The target is a tetratricopeptide repeat protein from Gammaproteobacteria.

Target sequence: MRTRINEAILLRKRGSHKESRQLLRTVLANSFYAASAHLNIAWSYDNEGKEQQAIEHYRLALKGPLSPNERFDALFGLASTYRSLGCYEDALDYFQQTITEFPSNLETQPFYAMCLYPFNLKMQVSISENYP

Starting minibinder: MTTEELLKELEKYGKEAENLVKELVKAKKEPDKSKETKEKIKELKKEIREVKEKIDKTIDILINGMPDLSDRERKELRGAKKEFAEIFAEVLE

In silico complex, binder last:
Amino acid sequence: MRTRINEAILLRKRGSHKESRQLLRTVLANSFYAASAHLNIAWSYDNEGKEQQAIEHYRLALKGPLSPNERFDALFGLASTYRSLGCYEDALDYFQQTITEFPSNLETQPFYAMCLYPFNLKMQVSISENYP
Amino acid sequence: MTTEELLKELEKYGKEAENLVKELVKAKKEPDKSKETKEKIKELKKEIREVKEKIDKTIDILINGMPDLSDRERKELRGAKKEFAEIFAEVLE
């Protein structure tokens, strides 16, 4: 099962997204690996810009057993995908959850800031446009 | 500089941009702009152009020069760069 997931990662990295997901779906019946398979399906959809499908699979991954690194990747990825959709409040919530669960990872804070500052700036510019 | 140090610098520049745009929006709202306010707007736009260059350069160094960033982190930095550029284009009109 881990070998299939590793092969699917290689397929995704070379742009073979449908083939990657087909291989990952063969893993979903195994409850021990299903969460990791969902995480990698989500990444594949993200790389194709299919954010809604990616979100669905990130959420399924987070319901099952993930290694700490995989859980970090799922939370960070979910936040990033919400930001890409313009769902900034959801994105900020998941970046904050990533910081809360992984406080020793100091690199997450700058990514939270890179979501927060453009969001705040967009609100400032929008308010200016609404005044005469 | 390390990846961590560059990310901290980027966070600083993002905060600086937020403060400068807030000041610019405030100055633009004055109903009868004095000569001093018009000069302040001009200076703020100059400072915003400077911080934009720092943001762009720092992101480019991170994406292209730092091998320890993940693919997801690189995607986030590209997204942030694009969003800052769109905002700065609007406020510098």

Every structure and effect described here comes from comparing computer predictions, with nothing measured in the lab.

The first mutant combines p.Glu18Trp and p.Glu83Tyr. On the binder's first helix, Glu18 touches target Tyr117 and hydrogen-bonds to Asn120. On its third, Glu83 forms a salt bridge with target Arg83 and a hydrogen bond with Tyr88. Does the mutant bind more tightly or more loosely than the starting design?

Prediction: Far more loosely. No reliable binding arrangement emerges. Trading two polar anchors for bulky rings may be the cause, but the edits cannot be judged separately.

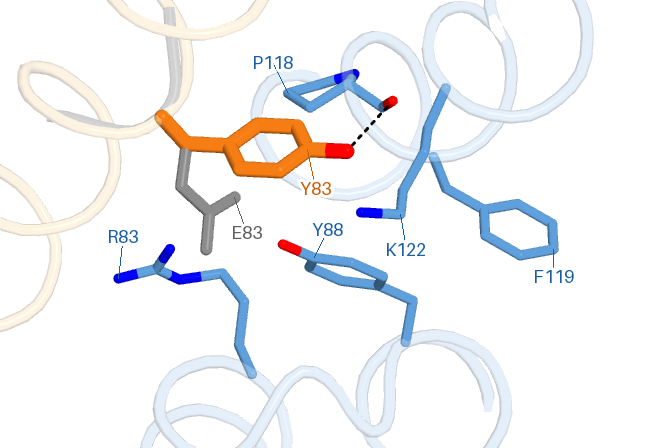
Binder edit p.Glu83Tyr, with the old side chain gray, the new one orange, and target residues including Arg83 and Tyr88 blue. In every panel, a dashed line is a polar contact in that particular model; the text follows the consensus of the predictions, so the two can differ.

Binder Lys29, late in the first helix, rests against target Tyr131. Would p.Lys29His make a stronger or weaker binder?

Prediction: Weaker. The histidine meets target Ser128 instead, suggesting that lysine's long reach to the aromatic ring is useful.

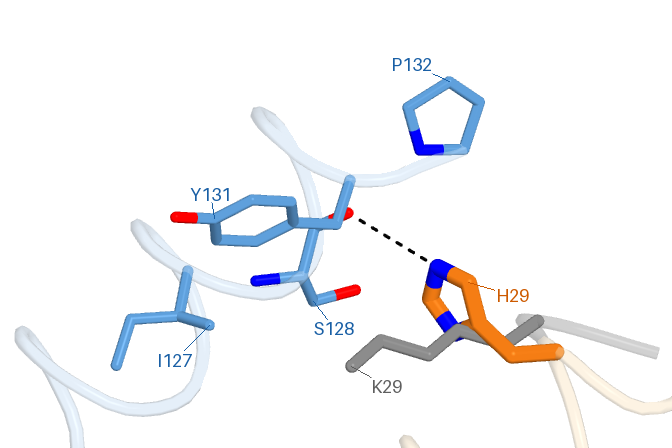
Binder edit p.Lys29His beside target Ser128 and Tyr131.

Next come p.Glu18Leu, p.Glu76Tyr, p.Leu77Val and p.Val91Thr. Binder Glu18 bonds to target Asn120. Along the third helix, Glu76 bonds to target Ser80 and Arg83, Leu77 touches target Phe111, and Val91 grazes target Val125. Would binding suffer?

Prediction: Yes, severely. The binder cannot be placed with confidence. Losing the salt bridge to target Arg83 is one plausible cause among several.

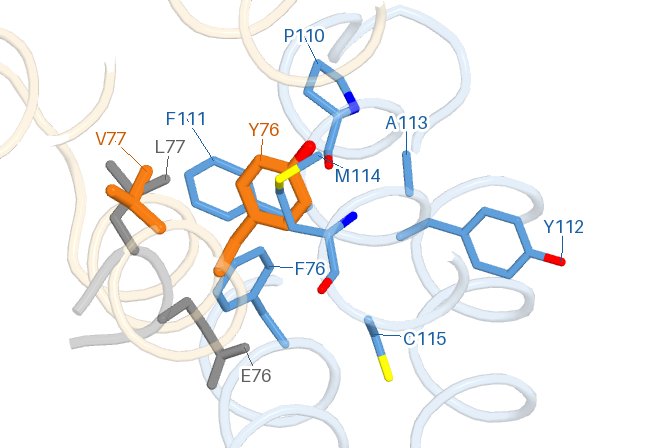
Binder edits p.Glu76Tyr and p.Leu77Val, overlaid on the earlier design's pose, near target Phe76, Phe111 and Met114.

Consider p.Glu4Phe, p.Leu10Phe, p.Ala80Lys and p.Glu83Tyr together. Binder Glu4 skims target Leu106 and Glu107, binder Leu10 and Ala80 meet target Met114, and binder Glu83 pairs with target Arg83. Does the grip tighten or loosen?

Prediction: It loosens greatly. Both phenylalanines find nonpolar partners, but Lys80 hardly engages, and Tyr83 touches target Leu121 in place of Arg83 and Tyr88. Removing an acid while adding a positive charge near that arginine probably hurts.

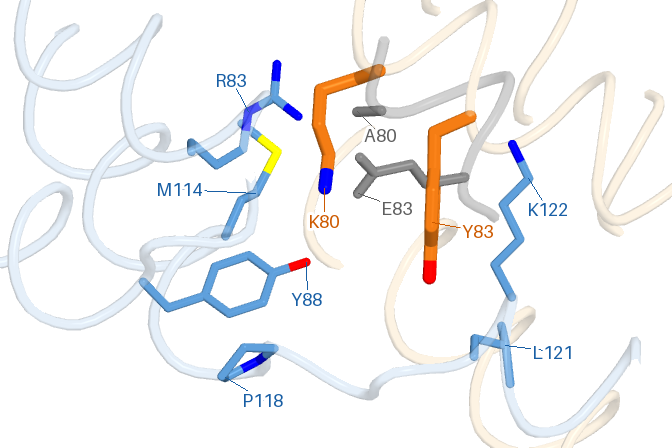
Binder edits p.Glu83Tyr and p.Ala80Lys among target Arg83, Tyr88, Met114 and Leu121.

Early in the binder's first helix, Leu7 lies against target Glu107, Pro110 and Phe111, while binder Glu4 sits at the fringe. Would p.Glu4Pro with p.Leu7Met strengthen or weaken binding?

Prediction: Weaken it. Pro4 makes no consistent contact, and Met7 keeps only target Pro110 and Phe111. Binder Phe84 also loses target Met114, so the packing may be disturbed beyond the edited sites.

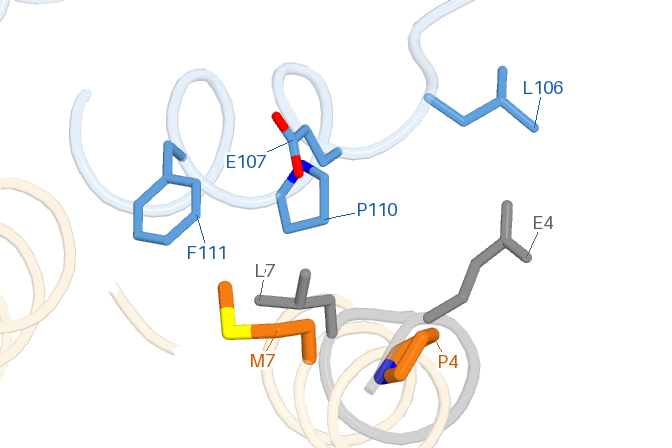
Binder edits p.Leu7Met and p.Glu4Pro near target Leu106, Glu107, Pro110 and Phe111.

Binder Glu18 hydrogen-bonds to target Asn120, and binder Lys22 has a backbone hydrogen bond with target Gln124. Would p.Glu18Thr and p.Lys22Asn harm binding?

Prediction: No, it holds steady. Thr18 touches target Leu121 and Asn22 bonds to target Gln124, so the Asn120 bond looks dispensable. The starting sequence remains the best design so far.

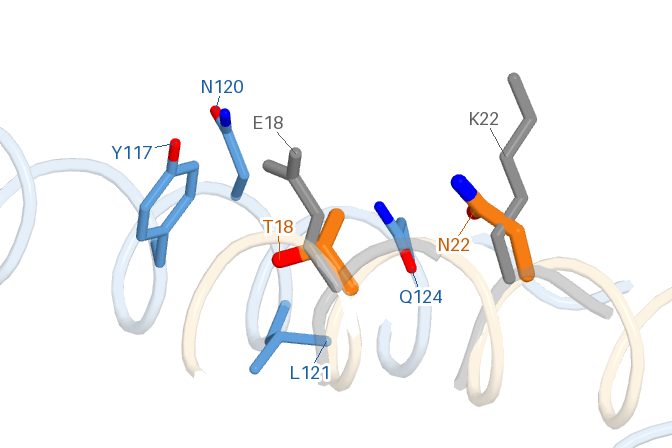
Binder edits p.Glu18Thr and p.Lys22Asn facing target Asn120, Leu121 and Gln124.

On the third helix, binder Glu73 lies against target Phe76 and Phe111, close to the negative charge of target Glu107. Does p.Glu73Met give tighter or looser binding?

Prediction: Tighter, and this becomes the best design so far. Methionine keeps both aromatic contacts and adds target Phe72. An uncharged side chain likely suits this oily patch while relieving repulsion from Glu107.

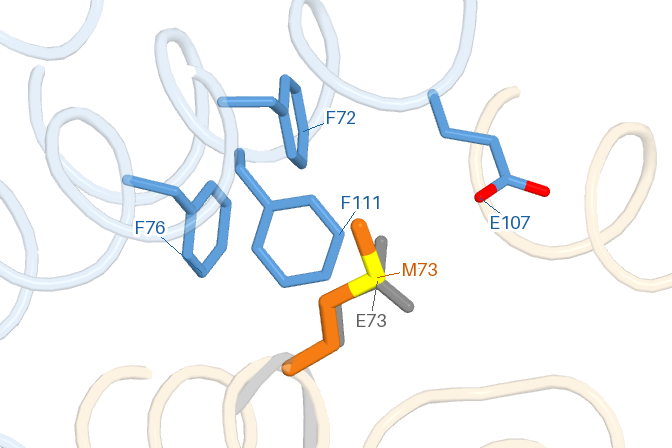
Binder edit p.Glu73Met with target Phe72, Phe76, Glu107 and Phe111.

With Met73 in place, the next mutant adds p.Glu11Met, p.Glu18Phe, p.Glu76Gln and p.Glu83Gln. Binder Glu11 touches target Pro110 and Ala113, Glu18 bonds to target Asn120, and the other two acids pair with target Arg83. Is the result stronger or weaker?

Prediction: Much weaker. Met11 and Phe18 still reach the target, as do both glutamines, but the two salt bridges to Arg83 vanish. Glutamine is nearly glutamate's shape, which points to lost charge, though no edit is isolated.

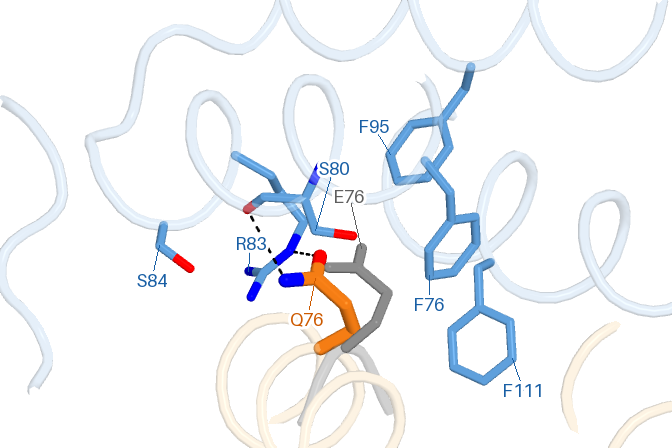
Binder edit p.Glu76Gln near target Ser80, Arg83 and Phe111.

Binder Ile87, on the third helix, nestles among target Pro118, Leu121 and Lys122. Would binding suffer under p.Ile87Phe?

Prediction: Yes, badly. The ring reaches target Val125 but loses Pro118, and distant contacts with target Leu106 and Asp46 disappear. Phenylalanine may be too bulky to let the helix settle.

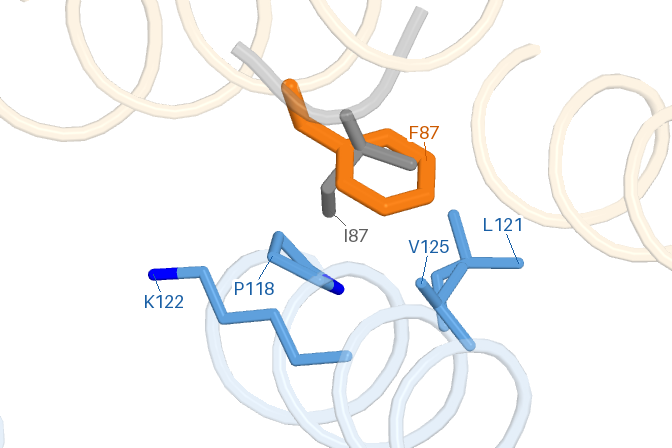
Binder edit p.Ile87Phe among target Pro118, Leu121, Lys122 and Val125.

Now take p.Glu18Ala and p.Glu76Asp, which shorten the binder residues bonded to target Asn120 and to target Ser80 and Arg83, respectively. Is binding tighter or looser than in the best design so far?

Prediction: Neither; it is about the same, and the edits are not kept. Ala18 touches target Tyr117 and Leu121, while Asp76 preserves the hydrogen bond and salt bridge. At binder position 76, charge seems to matter more than length.

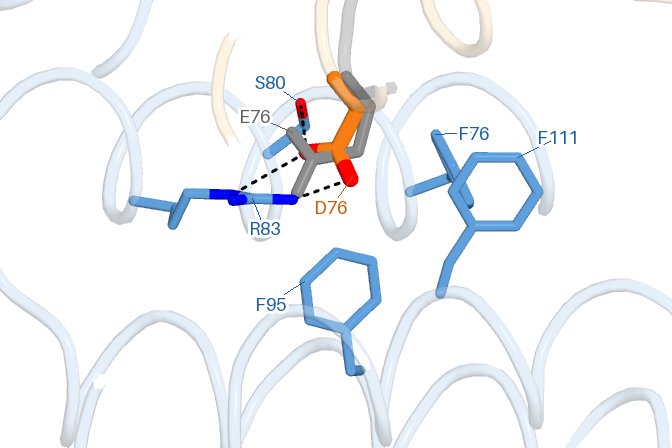
Binder edit p.Glu76Asp beside target Ser80, Arg83 and Phe111.

Another mutant brings p.Glu18Phe, p.Val25Leu, p.Glu83Asp and p.Glu90Arg. Binder Glu18 lies on target Tyr117 and Leu121, Val25 touches target Ser128, Glu83 pairs with target Arg83, and Glu90 sits near target Glu129. Would you call it a stronger or weaker binder?

Prediction: Stronger, and all four edits carry forward. Phe18 retains that packing, and Leu25 meets target Gln124 and Val125. Asp83 forms salt bridges with target Arg83 and Lys122, while Arg90 turns a like-charge encounter with Glu129 into a salt bridge. Better charge matching may help, but the credit cannot be divided.

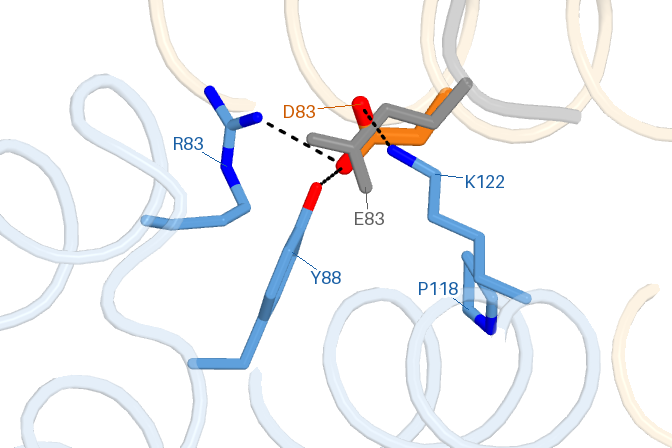
Binder edit p.Glu83Asp with target Arg83, Tyr88, Pro118 and Lys122.

Next are p.Glu11Leu, p.Met73Glu, p.Ala80Phe and p.Ile87Phe. Binder Glu11 touches target Pro110 and Ala113, Met73 covers the target's phenylalanine patch, Ala80 brushes target Arg83 and Met114, and Ile87 sits against target Pro118. Would these edits cost any binding?

Prediction: Yes, a great deal. There is no trustworthy complex to inspect. Still, Glu73 and Phe87 each compare poorly on their own with the binder residues they replace, making them likely contributors.

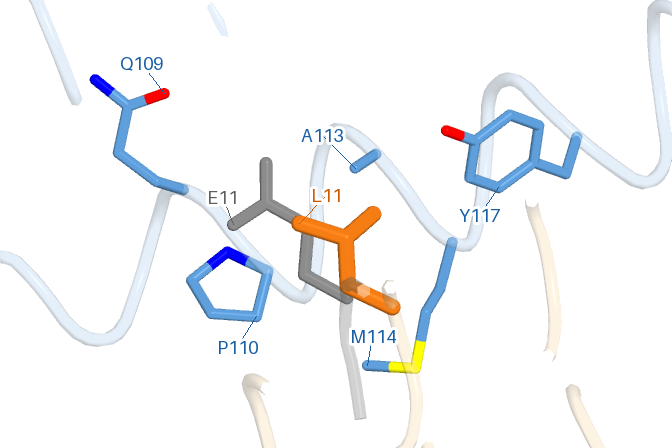
Binder edit p.Glu11Leu near target Pro110, Ala113 and Tyr117.

In the best design so far, Glu4 touches target Leu106, while binder Arg72, on the third helix, pairs with target Asp46 and hydrogen-bonds to Ser80 and Thr81. Do p.Glu4Leu and p.Arg72Tyr tighten or loosen binding?

Prediction: They tighten it, and both are kept. Leu4 contacts target Leu106 and Glu107. Tyr72 settles among target Trp43, Tyr58, Asp73, Phe76 and Gly77, and binder Lys75 takes over the bond to Ser80. A ring plausibly suits these aromatic surroundings, although the leucine may also contribute.

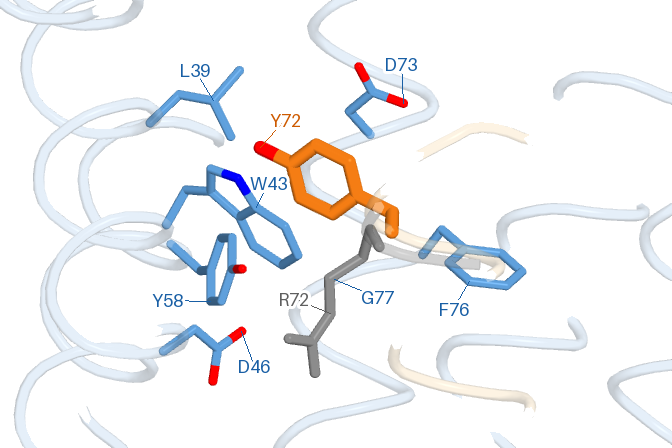
Binder edit p.Arg72Tyr among target Trp43, Asp46, Tyr58 and Phe76.

Binder Met73 still touches target Phe72, Phe76 and Phe111. Does p.Met73His leave the binder stronger or weaker?

Prediction: Neither; it is comparable, and methionine stays. Histidine contacts only target Phe76 and Phe111. This suggests the earlier gain here owes more to removing the acid than to reaching Phe72.

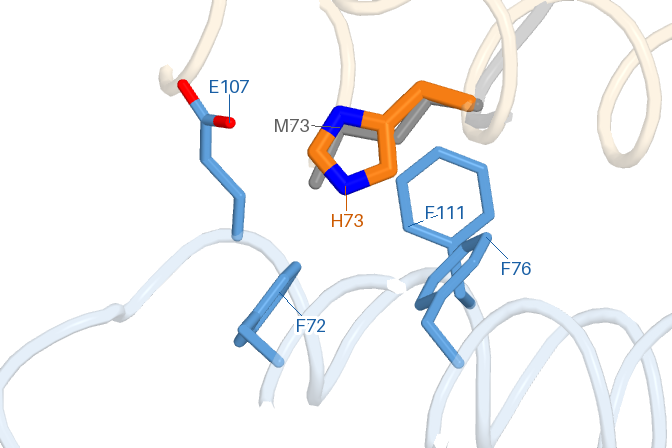
Binder edit p.Met73His facing target Phe72, Phe76 and Phe111.

The pair p.Met73Gly and p.Gly79Arg changes the binder residue on that same aromatic patch and another that just grazes target Arg83. Would binding suffer?

Prediction: Yes, sharply. No dependable pose is found, so contacts offer no explanation. Glycine could leave the patch bare and loosen the helix, while the new arginine could repel target Arg83.

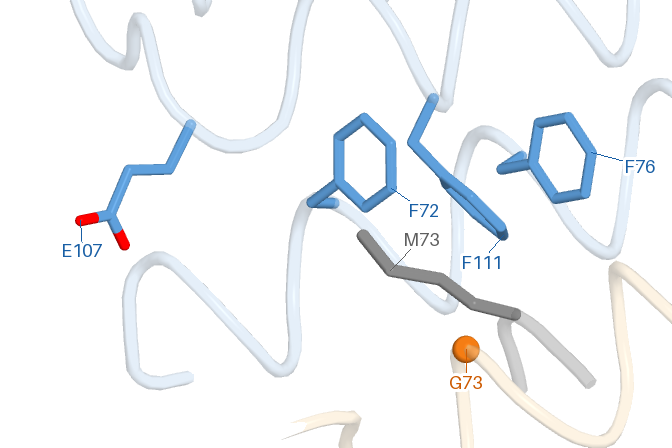
Binder edit p.Met73Gly beside target Phe72, Phe76 and Phe111.

Near the binder's end, Arg90 touches target Val125 and forms a salt bridge with Glu129. Does the p.Arg90Tyr mutant hold on more tightly or more loosely?

Prediction: About equally well, so arginine stays. Tyrosine lies against both target residues and hydrogen-bonds to Glu129. A neutral hydrogen-bond donor apparently serves as well as a positive charge here.

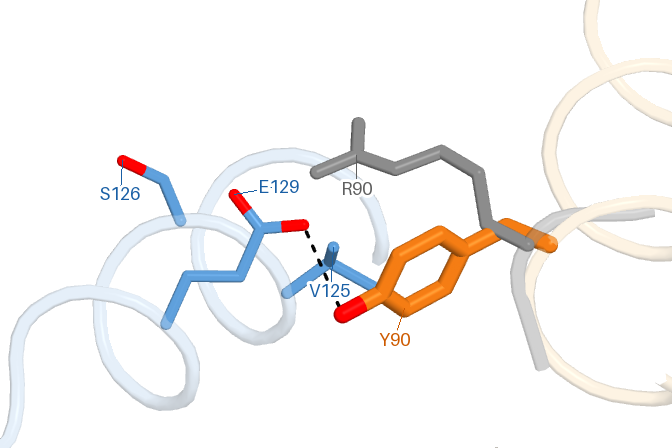
Binder edit p.Arg90Tyr near target Val125 and Glu129.

On the third helix, binder Asp71 touches target Trp43, and binder Glu76 bonds to target Ser80 and Arg83. Would p.Asp71Ser with p.Glu76Met make a stronger or weaker binder?

Prediction: Far weaker. Ser71 has no lasting contact. Met76 fits against target Phe95, Phe111 and Cys115 but makes neither polar bond. Nonpolar packing probably cannot replace those bonds, though the loss at Trp43 may matter too.

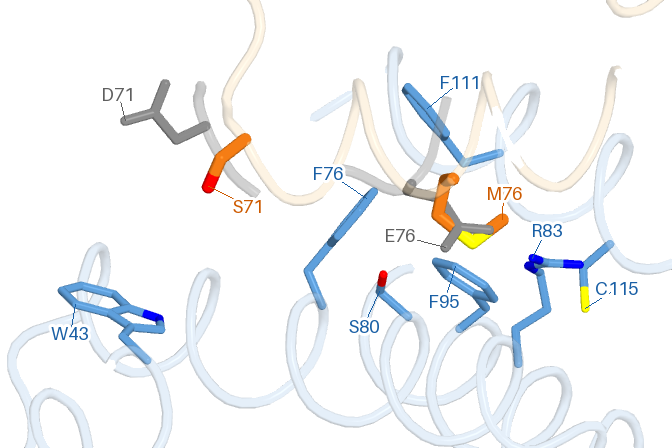
Binder edits p.Glu76Met and p.Asp71Ser with target Trp43, Ser80, Arg83 and Cys115.

Back on the first helix, binder Glu11 rests on target Pro110 and Ala113. Would p.Glu11Asp hurt binding?

Prediction: No, it changes little, and glutamate is retained. Aspartate keeps target Pro110, gives up Ala113 and hydrogen-bonds to Tyr117, which looks like an even trade.

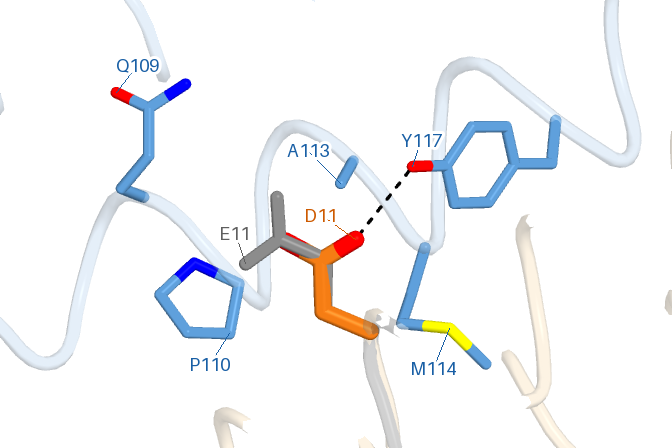
Binder edit p.Glu11Asp beside target Pro110, Ala113 and Tyr117.

Now combine p.Gly14Leu, p.Lys15Ile, p.Tyr72Ala and p.Asp83Tyr. Binder Gly14 skims target Met114 and Tyr117, Lys15 touches that same tyrosine, Tyr72 occupies the site around target Trp43, and Asp83 pairs with target Arg83 and Lys122. Is binding tighter or looser?

Prediction: Much looser. Leu14 and Ile15 touch target Met114 and Tyr117, respectively, but Ala72 reaches only target Phe76, and Tyr83 makes no salt bridges. Those losses probably outweigh any new packing.

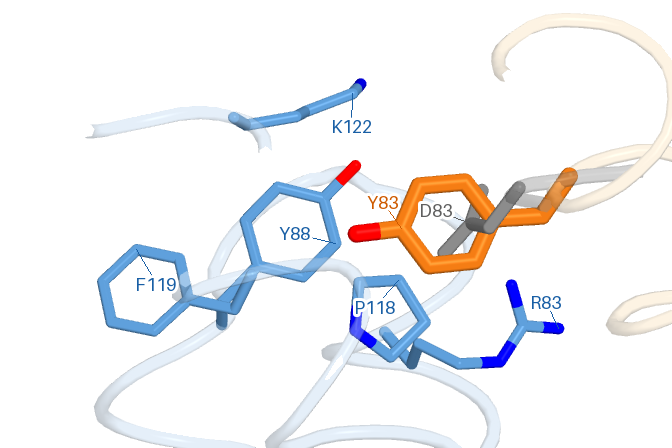
Binder edit p.Asp83Tyr among target Arg83, Tyr88, Pro118 and Lys122.

The best design overall carries p.Glu4Leu, p.Glu18Phe, p.Val25Leu, p.Arg72Tyr, p.Glu73Met, p.Glu83Asp and p.Glu90Arg. Its interface is modelled with confidence, and it is predicted to bind far better than the starting design.

Final sequence: MTTLELLKELEKYGKEAFNLVKELLKAKKEPDKSKETKEKIKELKKEIREVKEKIDKTIDILINGMPDLSDYMRKELRGAKKDFAEIFARVLE

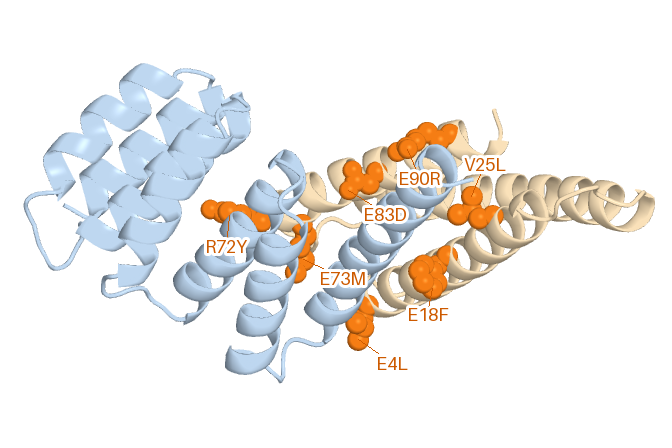
The whole final complex, with the target pale blue, the binder pale orange and side chains that differ from the start as orange spheres.

What does this target want from a binder? The predictions favor acids at binder positions 76 and 83, both paired with target Arg83. Glutamate or aspartate can serve at either. Every mutant lacking one of these acids fares far worse, although each also carries other edits.

Around those anchors, the predictions favor an uncharged side chain such as methionine or histidine at binder position 73, against the target's phenylalanines, and isoleucine over phenylalanine at 87. Tyrosine at 72 appears to suit the site around target Trp43, while arginine or tyrosine at 90 complements target Glu129. The binder's first helix supplies mostly nonpolar packing through Leu4, Leu7, Leu10, Phe18 and Leu25, with position 18 appearing tolerant and lysine preferred over histidine at 29.

The predictions argue against neutralizing either acid anchor, putting an acid at binder position 73, or crowding position 87 with a ring. Less certainly, since the evidence comes from combined edits, they also discourage stripping the side chains at 72 and 73 or placing a positive charge beside target Arg83.